Student: Which surface of the target does this nanobody cover?

Tutor: A patch of strands and loops on methionine–tRNA ligase, where hydrophobic side chains lie among charged ones. Whatever I say about structures and binding is a computed prediction, and none of it is measured.

Student: The target sequence, possibly a single domain, is: MPEEASYKDFKKLDIRIGTIKICEKVEGSDKLYRLKVDCGEDELRQILSSLVDYYSAEELVGKVIPVIVNLKPAKIFGEMSYGMLLAAEIDDKCVLLTTDKPIENGAKIT

The starting binder is: QVQLQESGGGLVQAGGSLRLSCAASGNIDSIYSMGWYRQAPGKEREFVAAIAWARMIAYADSVKGRFTISRDNAKNTVYLQMNSLKPEDTAVYYCASNDKEYWGQGTQVTVSS

The two are predicted to dock like this:
């Protein structure tokens, strides 16, 4: 049986609603976008994500998505990422999650 | 401290395949990415591929479509499947974690024509 998580385990994650404001392909990479996301903070949050095979940059700009904002920063391909977008994956599909109704950037997911 | 151990290198004819493995041990909770670099004689070490736990995968243009990086979280191991090998792929391949924070000792890959 898979190990059960406690509510305390879940509460370790800080997950916020953000809007993708800028999406650029990382030069030299075939799979990475550099995203600048408005999570209700003073500055846009830079997040890297391997979405090139699934979404165009045009499709991504303006999307409202859940973001884990308290992951330890990660560096890949010489660039820093300060969070993670949540997506559903099955087989060769990767689909971003979004909000059912409008809500402000920075809204906490519980 | 993190230790990285590569395996799977060897001699292969052009057009052939090899699968490299990199097993991590030590303070594995500190690892958020693993990747591969290579160094041919007389050349600088160059990036090959990397995979991170936060849905990040990158490949160098020279290996795109031929190499595939993957991971087995249960074993703290990443793999590099190398297909359609060319003599230009001949190099010592190094595993690295957290974008060059820790390195393995390297494994030789030699592709003969």
């Amino acid at each position: 049986m898979p190990e059960e998580a406690s509510y305390k385990d879940f509460k370790k994650l800080d997950i916020r609603i953000g809007t993708i404001k800028i999406c650029e392909k990382v030069e030299g990479s075939d799979k990475l976008y550099r995203l600048k996301v408005d999570c209700g903070e003073d500055e846009l949050r830079q997040i890297l994500s391997s979405l090139v095979d699934y979404y165009s940059a045009e499709e991504l700009v303006g999307k409202v998505i859940p973001v884990i904002v308290n992951l330890k920063p990660a560096k890949i391909f010489g660039e820093m990422s300060y969070g993670m977008l949540l997506a559903a994956e099955i087989d060769d599909k990767c689909v971003l999650l979004t909000t059912d109704k409008p809500i402000e950037n920075g809204a906490k997911i519980t | 401290q993190v230790q990285l151990q590569e395996s799977g290198g060897g001699l292969v004819q052009a057009g052939g395949s090899l699968r490299l493995s990199c097993a991590a041990s030590g303070n594995i909770d500190s690892i958020y990415s693993m990747g591969w670099y290579r160094q041919a004689p007389g050349k600088e070490r160059e990036f090959v591929a990397a995979i991170a736990w936060a849905r990040m995968i990158a490949y160098a243009d020279s290996v795109k479509g031929r190499f595939t990086i993957s991971r087995d979280n249960a074993k703290n191991t990443v793999y590099l499947q190398m297909n359609s090998l060319k003599p230009e792929d001949t190099a010592v391949y190094y595993c690295a974690s957290n974008d060059k924070e820790y390195w393995g000792q390297g494994t030789q890959v030699t592709v003969s024509s």

How do they meet?

Tutor: Numbering runs sequentially along each chain, with no antibody scheme. In the binder's CDR2, M56 rests against target L32, L48, I76 and S81, and R55 forms a salt bridge with target E89. Binder Y32 in CDR1 and D99 in CDR3 meet target K75, while framework F47 lies against target F77. We compare each candidate with the reference, the best design so far.

Student: What does W53Y do in CDR2?

Tutor: It ranks higher and becomes the reference. Tryptophan has no lasting contact, whereas tyrosine lies against target L71 and A74 and hydrogen-bonds to the K72 backbone. The smaller ring, tipped with a hydroxyl, seems to suit a spot offering both nonpolar surface and exposed backbone.

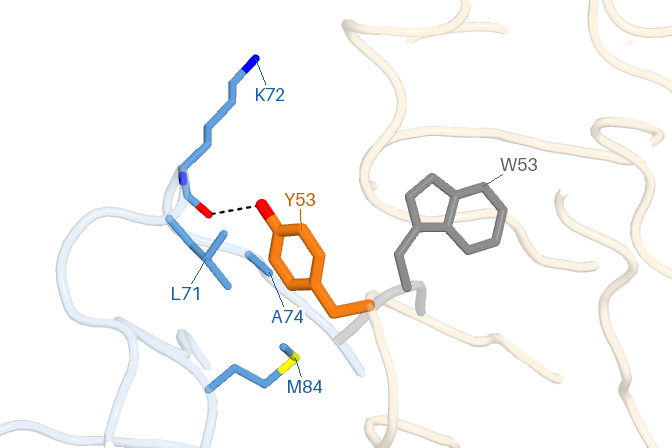
W53Y beside target L71, K72, A74 and M84, with the old side chain gray, the new one orange and target residues blue. Only one of the repeated predictions is pictured each time, with dashes for its possible hydrogen bonds; the description keeps to bonds found in a majority of the models.

Student: And R55Y, in the same loop?

Tutor: That ranks far lower. Arginine pairs with target E89, lies against A87 and hydrogen-bonds to the L85 backbone. With tyrosine, the binder has no reliable predicted placement, so I can only infer that arginine's charge and reach are missed.

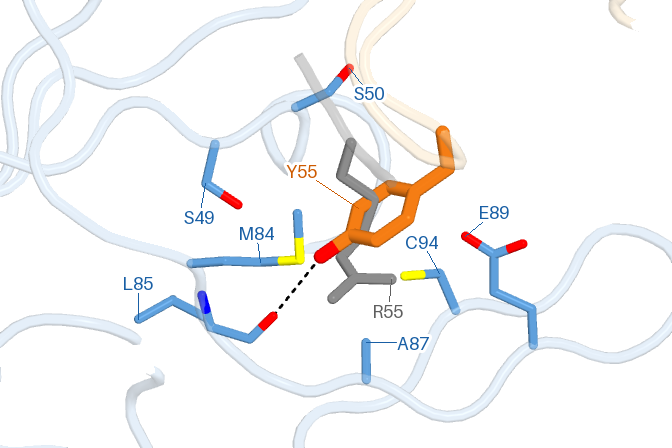
R55Y with target S50, L85, A87 and E89.

Student: What about D99N in CDR3?

Tutor: Far lower too. Asparagine is similar in size but lacks the charge behind aspartate's salt bridge to target K75. That loss may matter, though the new complex is too uncertain to inspect.

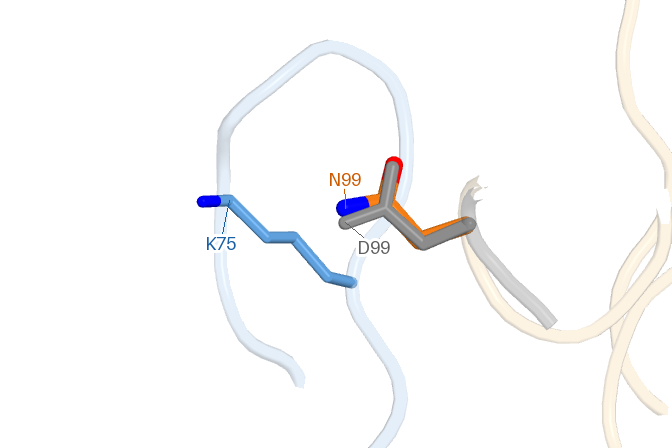
D99N beside target K75.

Student: How does Y32F fare in CDR1?

Tutor: It ranks lower. Tyrosine lies against target K72 and A74; without the hydroxyl, the ring meets A74 and K75 instead. Binder A58 also loses contact with target I76. These small shifts offer no clear cause.

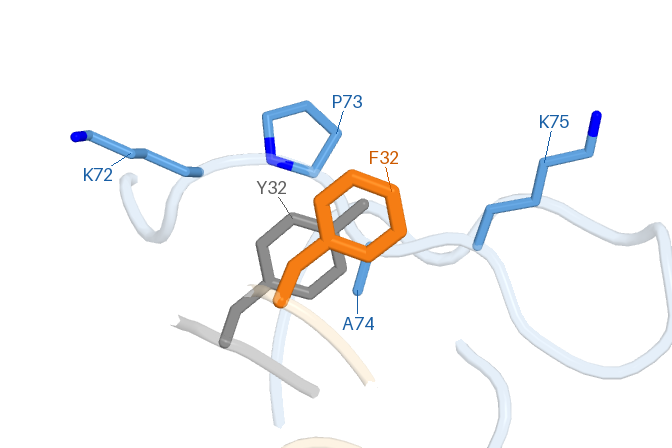
Y32F along target K72, P73, A74 and K75.

Student: What happens with I28T/Y53W?

Tutor: The pair ranks lower. Binder position 28, in CDR1, makes no persistent contact either way. Restoring tryptophan at 53 gives up target L71, A74 and the bond to the K72 backbone. That reversal is the likelier cause, since it undoes an isolated gain.

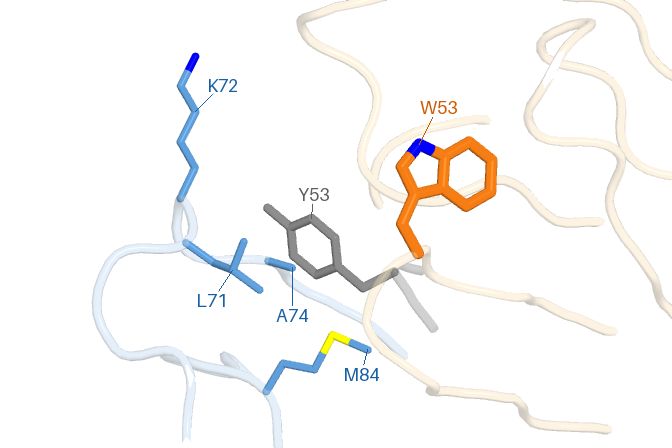
Y53W near target L71, K72, A74 and M84.

Student: And the replacement R55H?

Tutor: It ranks below the reference. Histidine only grazes target S50 and E89, where arginine has main-chain hydrogen bonds and a salt bridge respectively. Being shorter and mostly neutral, histidine is probably a poor partner for the glutamate.

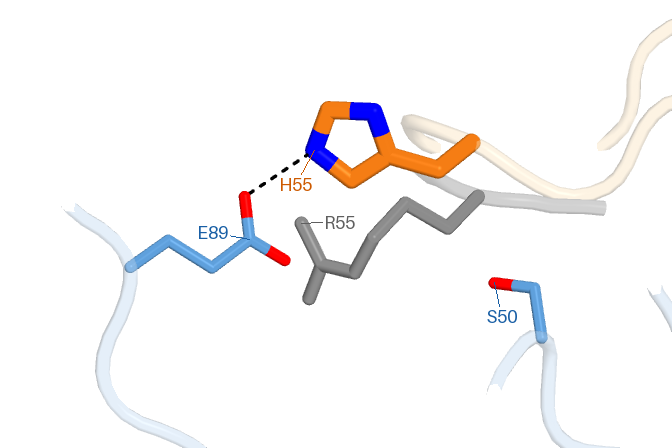
R55H near target S50 and E89, with the old binder laid onto the new pose.

Student: Next door in CDR2, what does M56S do?

Tutor: This candidate ranks far lower. Methionine nestles against target L48, I76 and S81, and a short, polar serine would presumably leave that largely hydrophobic space unfilled. No dependable pose emerges to confirm it.

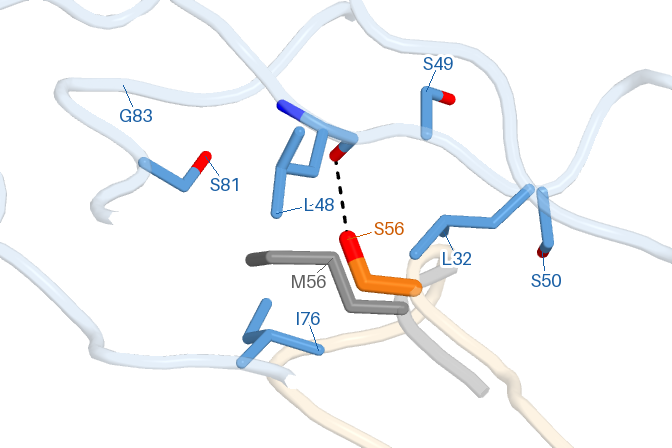
M56S among target L32, L48, I76 and S81.

Student: How about Y32L/A52I, spanning CDR1 and CDR2?

Tutor: Much lower, and its position on the target is unresolved. In the reference, binder Y32 meets target K72 and A74, while binder A52 just brushes target I76. Isoleucine might crowd that spot, but the replacements cannot be judged separately.

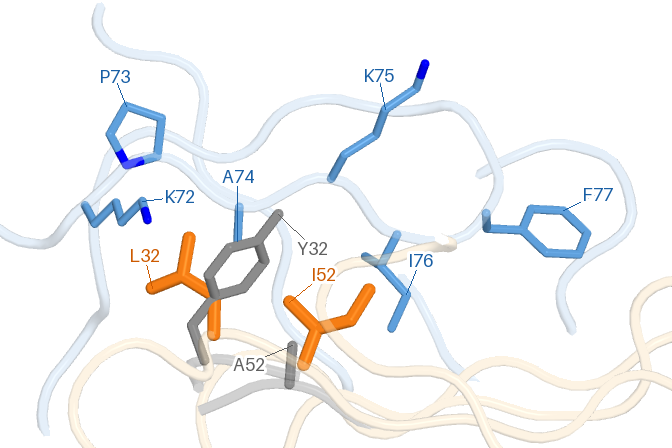
Y32L/A52I laid onto the earlier design's pose, along target K72 through F77.

Student: And Y32T/I51M, in those same loops?

Tutor: It ranks higher, and both replacements carry forward. Threonine keeps the contact with target A74, trades K72 for P73 and hydrogen-bonds to the P73 backbone. Nearby, the backbone of binder D29 now bonds to target K72, and binder S33 to the target K75 backbone. Position 51 only skims target I76, before and after. A small polar residue at 32 may let CDR1 settle closer, although neither replacement is tested alone.

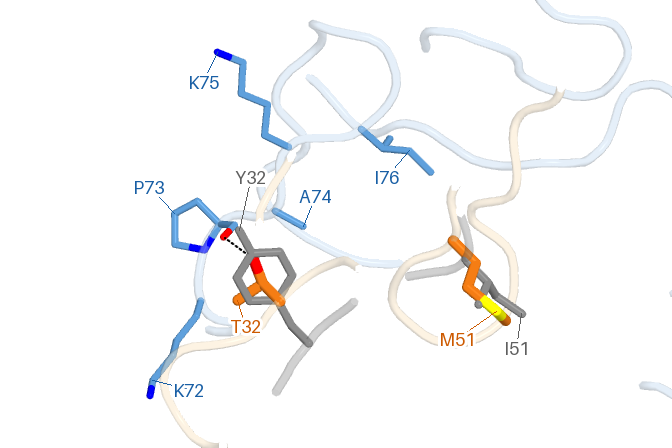
Y32T/I51M along target K72 through I76.

Student: What does Y59R do at the end of CDR2?

Tutor: It ranks higher, giving a new reference. Tyrosine leans on target K31, whereas arginine engages target D30 through a salt bridge and a hydrogen bond between backbones. Binder D61 gains a backbone bond with target G28, and binder R55 and I57 gain contacts with target C94 and K31 respectively. These additions apparently outweigh placing arginine near the positive K31.

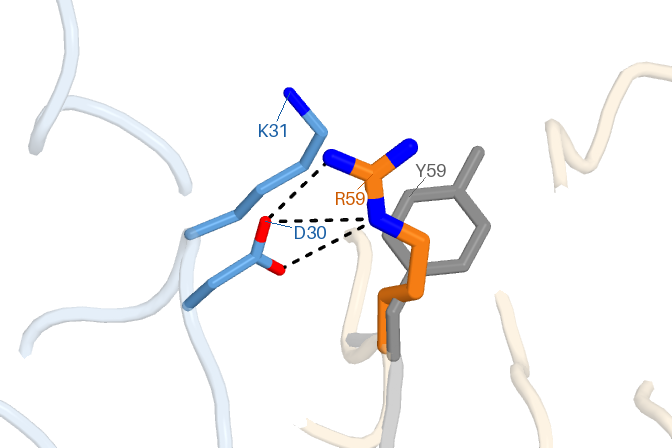
Y59R beside target D30 and K31.

Student: Back in CDR1, how does S33Q compare?

Tutor: Lower. Glutamine keeps serine's hydrogen bond to the target K75 backbone and adds contact with target I76, so the contacts don't explain the drop. Touching more of the target need not improve a design.

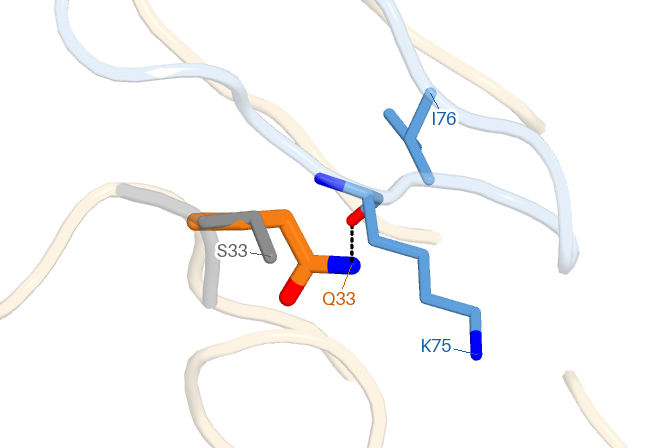
S33Q beside target K75 and I76.

Student: What about R55V/R59Q?

Tutor: That combination ranks far lower. Valine retains only contact with target S50, and glutamine scarcely reaches target D30, so the salt bridges to E89 and D30 disappear. Binder S33 and Y53 also lose their bonds to the target backbone at K75 and K72. Lost charge pairing is a plausible reason, with each replacement's share unknown.

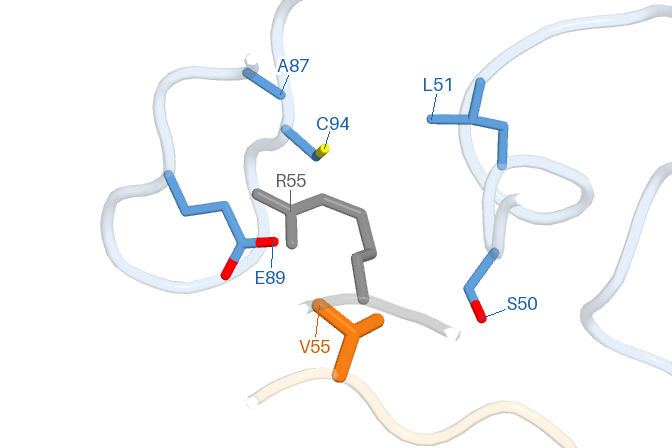
R55V with target S50, A87, E89 and C94.

Student: Where does Y53V land?

Tutor: Far below the reference. There, tyrosine contacts target L71, A74 and M84 and hydrogen-bonds to the backbone of K72 and A74. Valine keeps only M84, probably because it has neither the reach nor the hydroxyl.

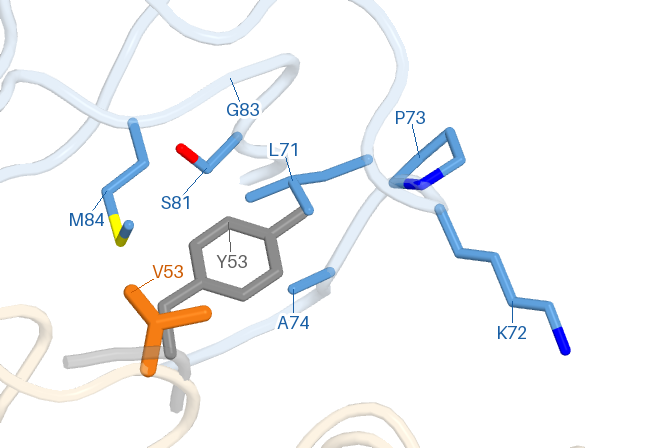
Y53V among target L71, K72, A74 and M84.

Student: And A52S/Y53F?

Tutor: Also far lower. Serine, like alanine, makes only glancing contact. Phenylalanine keeps the ring, yet loses the bonds to the target backbone and merely brushes target M84. This suggests the hydroxyl holds the ring in place, though the serine could contribute to the drop.

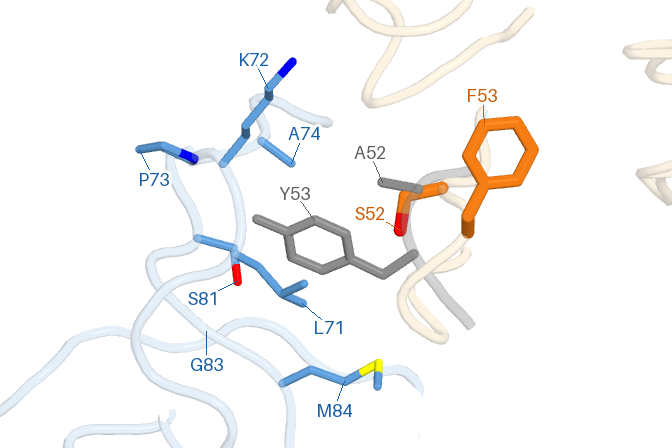
A52S/Y53F near target L71, K72, A74 and M84.

Student: What comes of D99K?

Tutor: It ranks far lower. In this reference, aspartate lies against target K75 and hydrogen-bonds to the target G78 backbone. Lysine holds no stable contact, perhaps because K75 repels it. Binder R59 also loses its backbone bond with target D30.

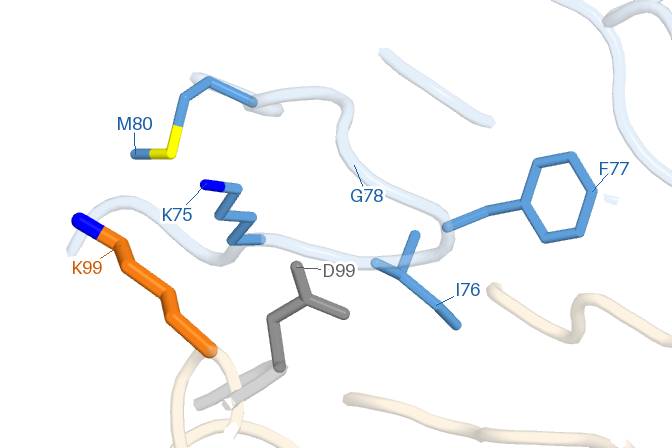
D99K near target K75, F77, G78 and M80.

Student: How does I57V do in CDR2?

Tutor: It ranks about level, so the reference keeps isoleucine. Both residues touch target K31 and bond to target S50 through their own backbone, which may explain why trimming a carbon matters little. Binder R55 loses contact with target C94 at no evident cost.

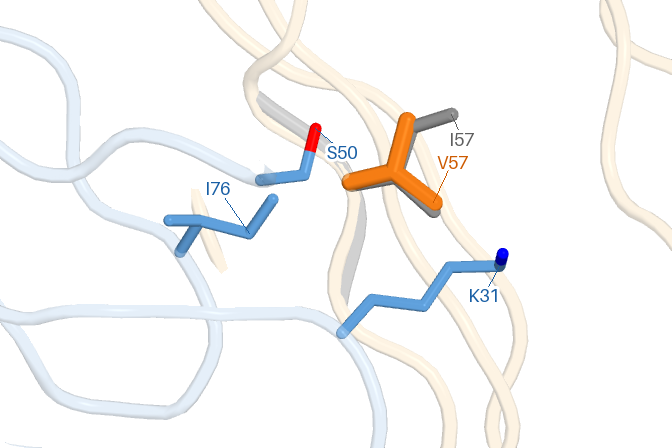
I57V with target K31, S50 and I76.

Student: And A52Y?

Tutor: Far lower. Alanine only skims target A74 and I76, while tyrosine presses against I76 and bonds to the F77 backbone. However, binder D29, T32 and S33 lose contacts with target K72, A74 and K75, and binder D61 comes near the similarly negative target D30. The bulky ring seems to shift the binder at CDR1's expense.

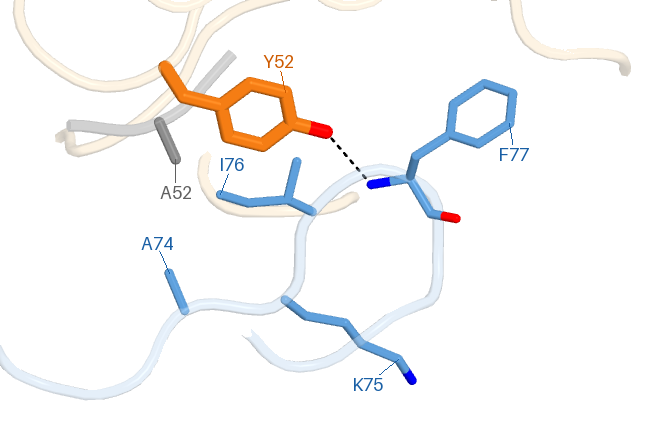
A52Y along target A74, K75, I76 and F77.

Student: What does D99I give?

Tutor: A lower rank. Isoleucine still rests against target K75, but its hydrocarbon side chain cannot make aspartate's hydrogen bond to the target G78 backbone, which may account for the decline.

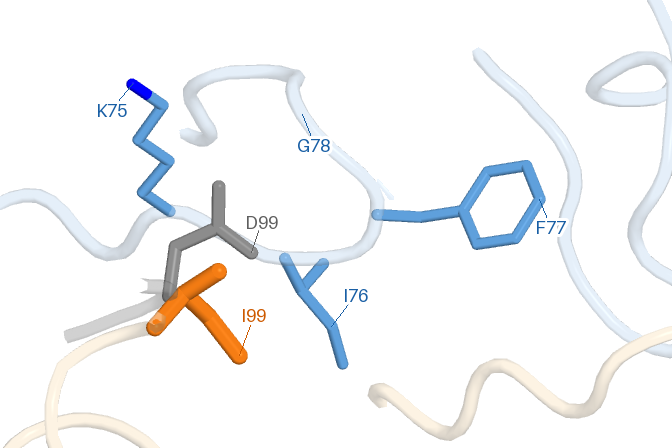
D99I beside target K75 through G78.

Student: And D99F?

Tutor: It ranks far lower. Phenylalanine touches target K75 and G78 but also lacks the hydrogen bond. Every replacement here removes the negative charge and ranks lower, suggesting a preference for a small acidic residue. The contacts leave unclear why isoleucine suffers less.

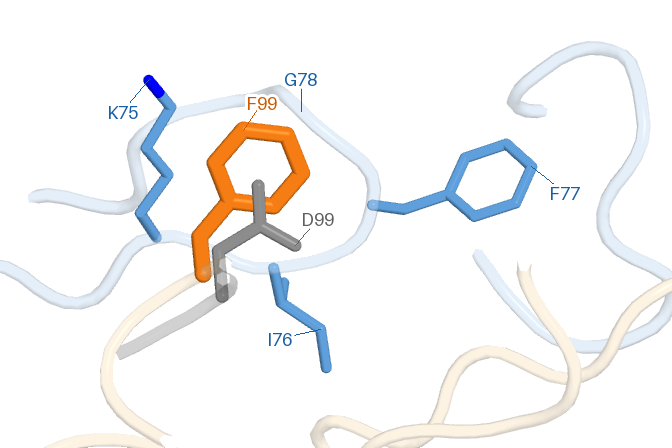
D99F beside target K75 through G78.

Student: Which design ranks highest overall?

Tutor: The one carrying Y32T/I51M/W53Y/Y59R, which ranks far above the start and has a confidently predicted interface. Its sequence is: QVQLQESGGGLVQAGGSLRLSCAASGNIDSITSMGWYRQAPGKEREFVAAMAYARMIARADSVKGRFTISRDNAKNTVYLQMNSLKPEDTAVYYCASNDKEYWGQGTQVTVSS

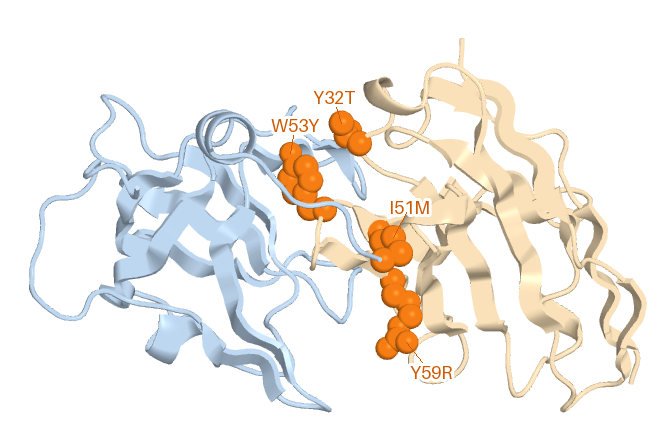
The whole final complex, with the target pale blue, the binder pale orange and side chains that differ from the start as orange spheres.

Student: So what does this target want from a binder?

Tutor: The predictions favor an interface centered on CDR2. They prefer tyrosine at 53, with its ring against target L71, A74 and M84 and its hydroxyl toward the target backbone. They favor arginines at 55 and 59, facing target E89 and D30, and a long hydrophobic methionine at 56 against target L48 and I76.

Around that core, they favor small polar residues in CDR1, namely serine at 33 and threonine at 32, the latter seen only together with binder M51. In CDR3, aspartate at 99 suits target K75 and G78. Binder position 57 accepts isoleucine or valine.

The things to avoid are bulk at 52, a longer side chain at 33, and giving up the tyrosine at 53, the methionine at 56 or the charges at 55 and 99. A new contact is also worth weighing against whatever the neighboring loop is predicted to lose.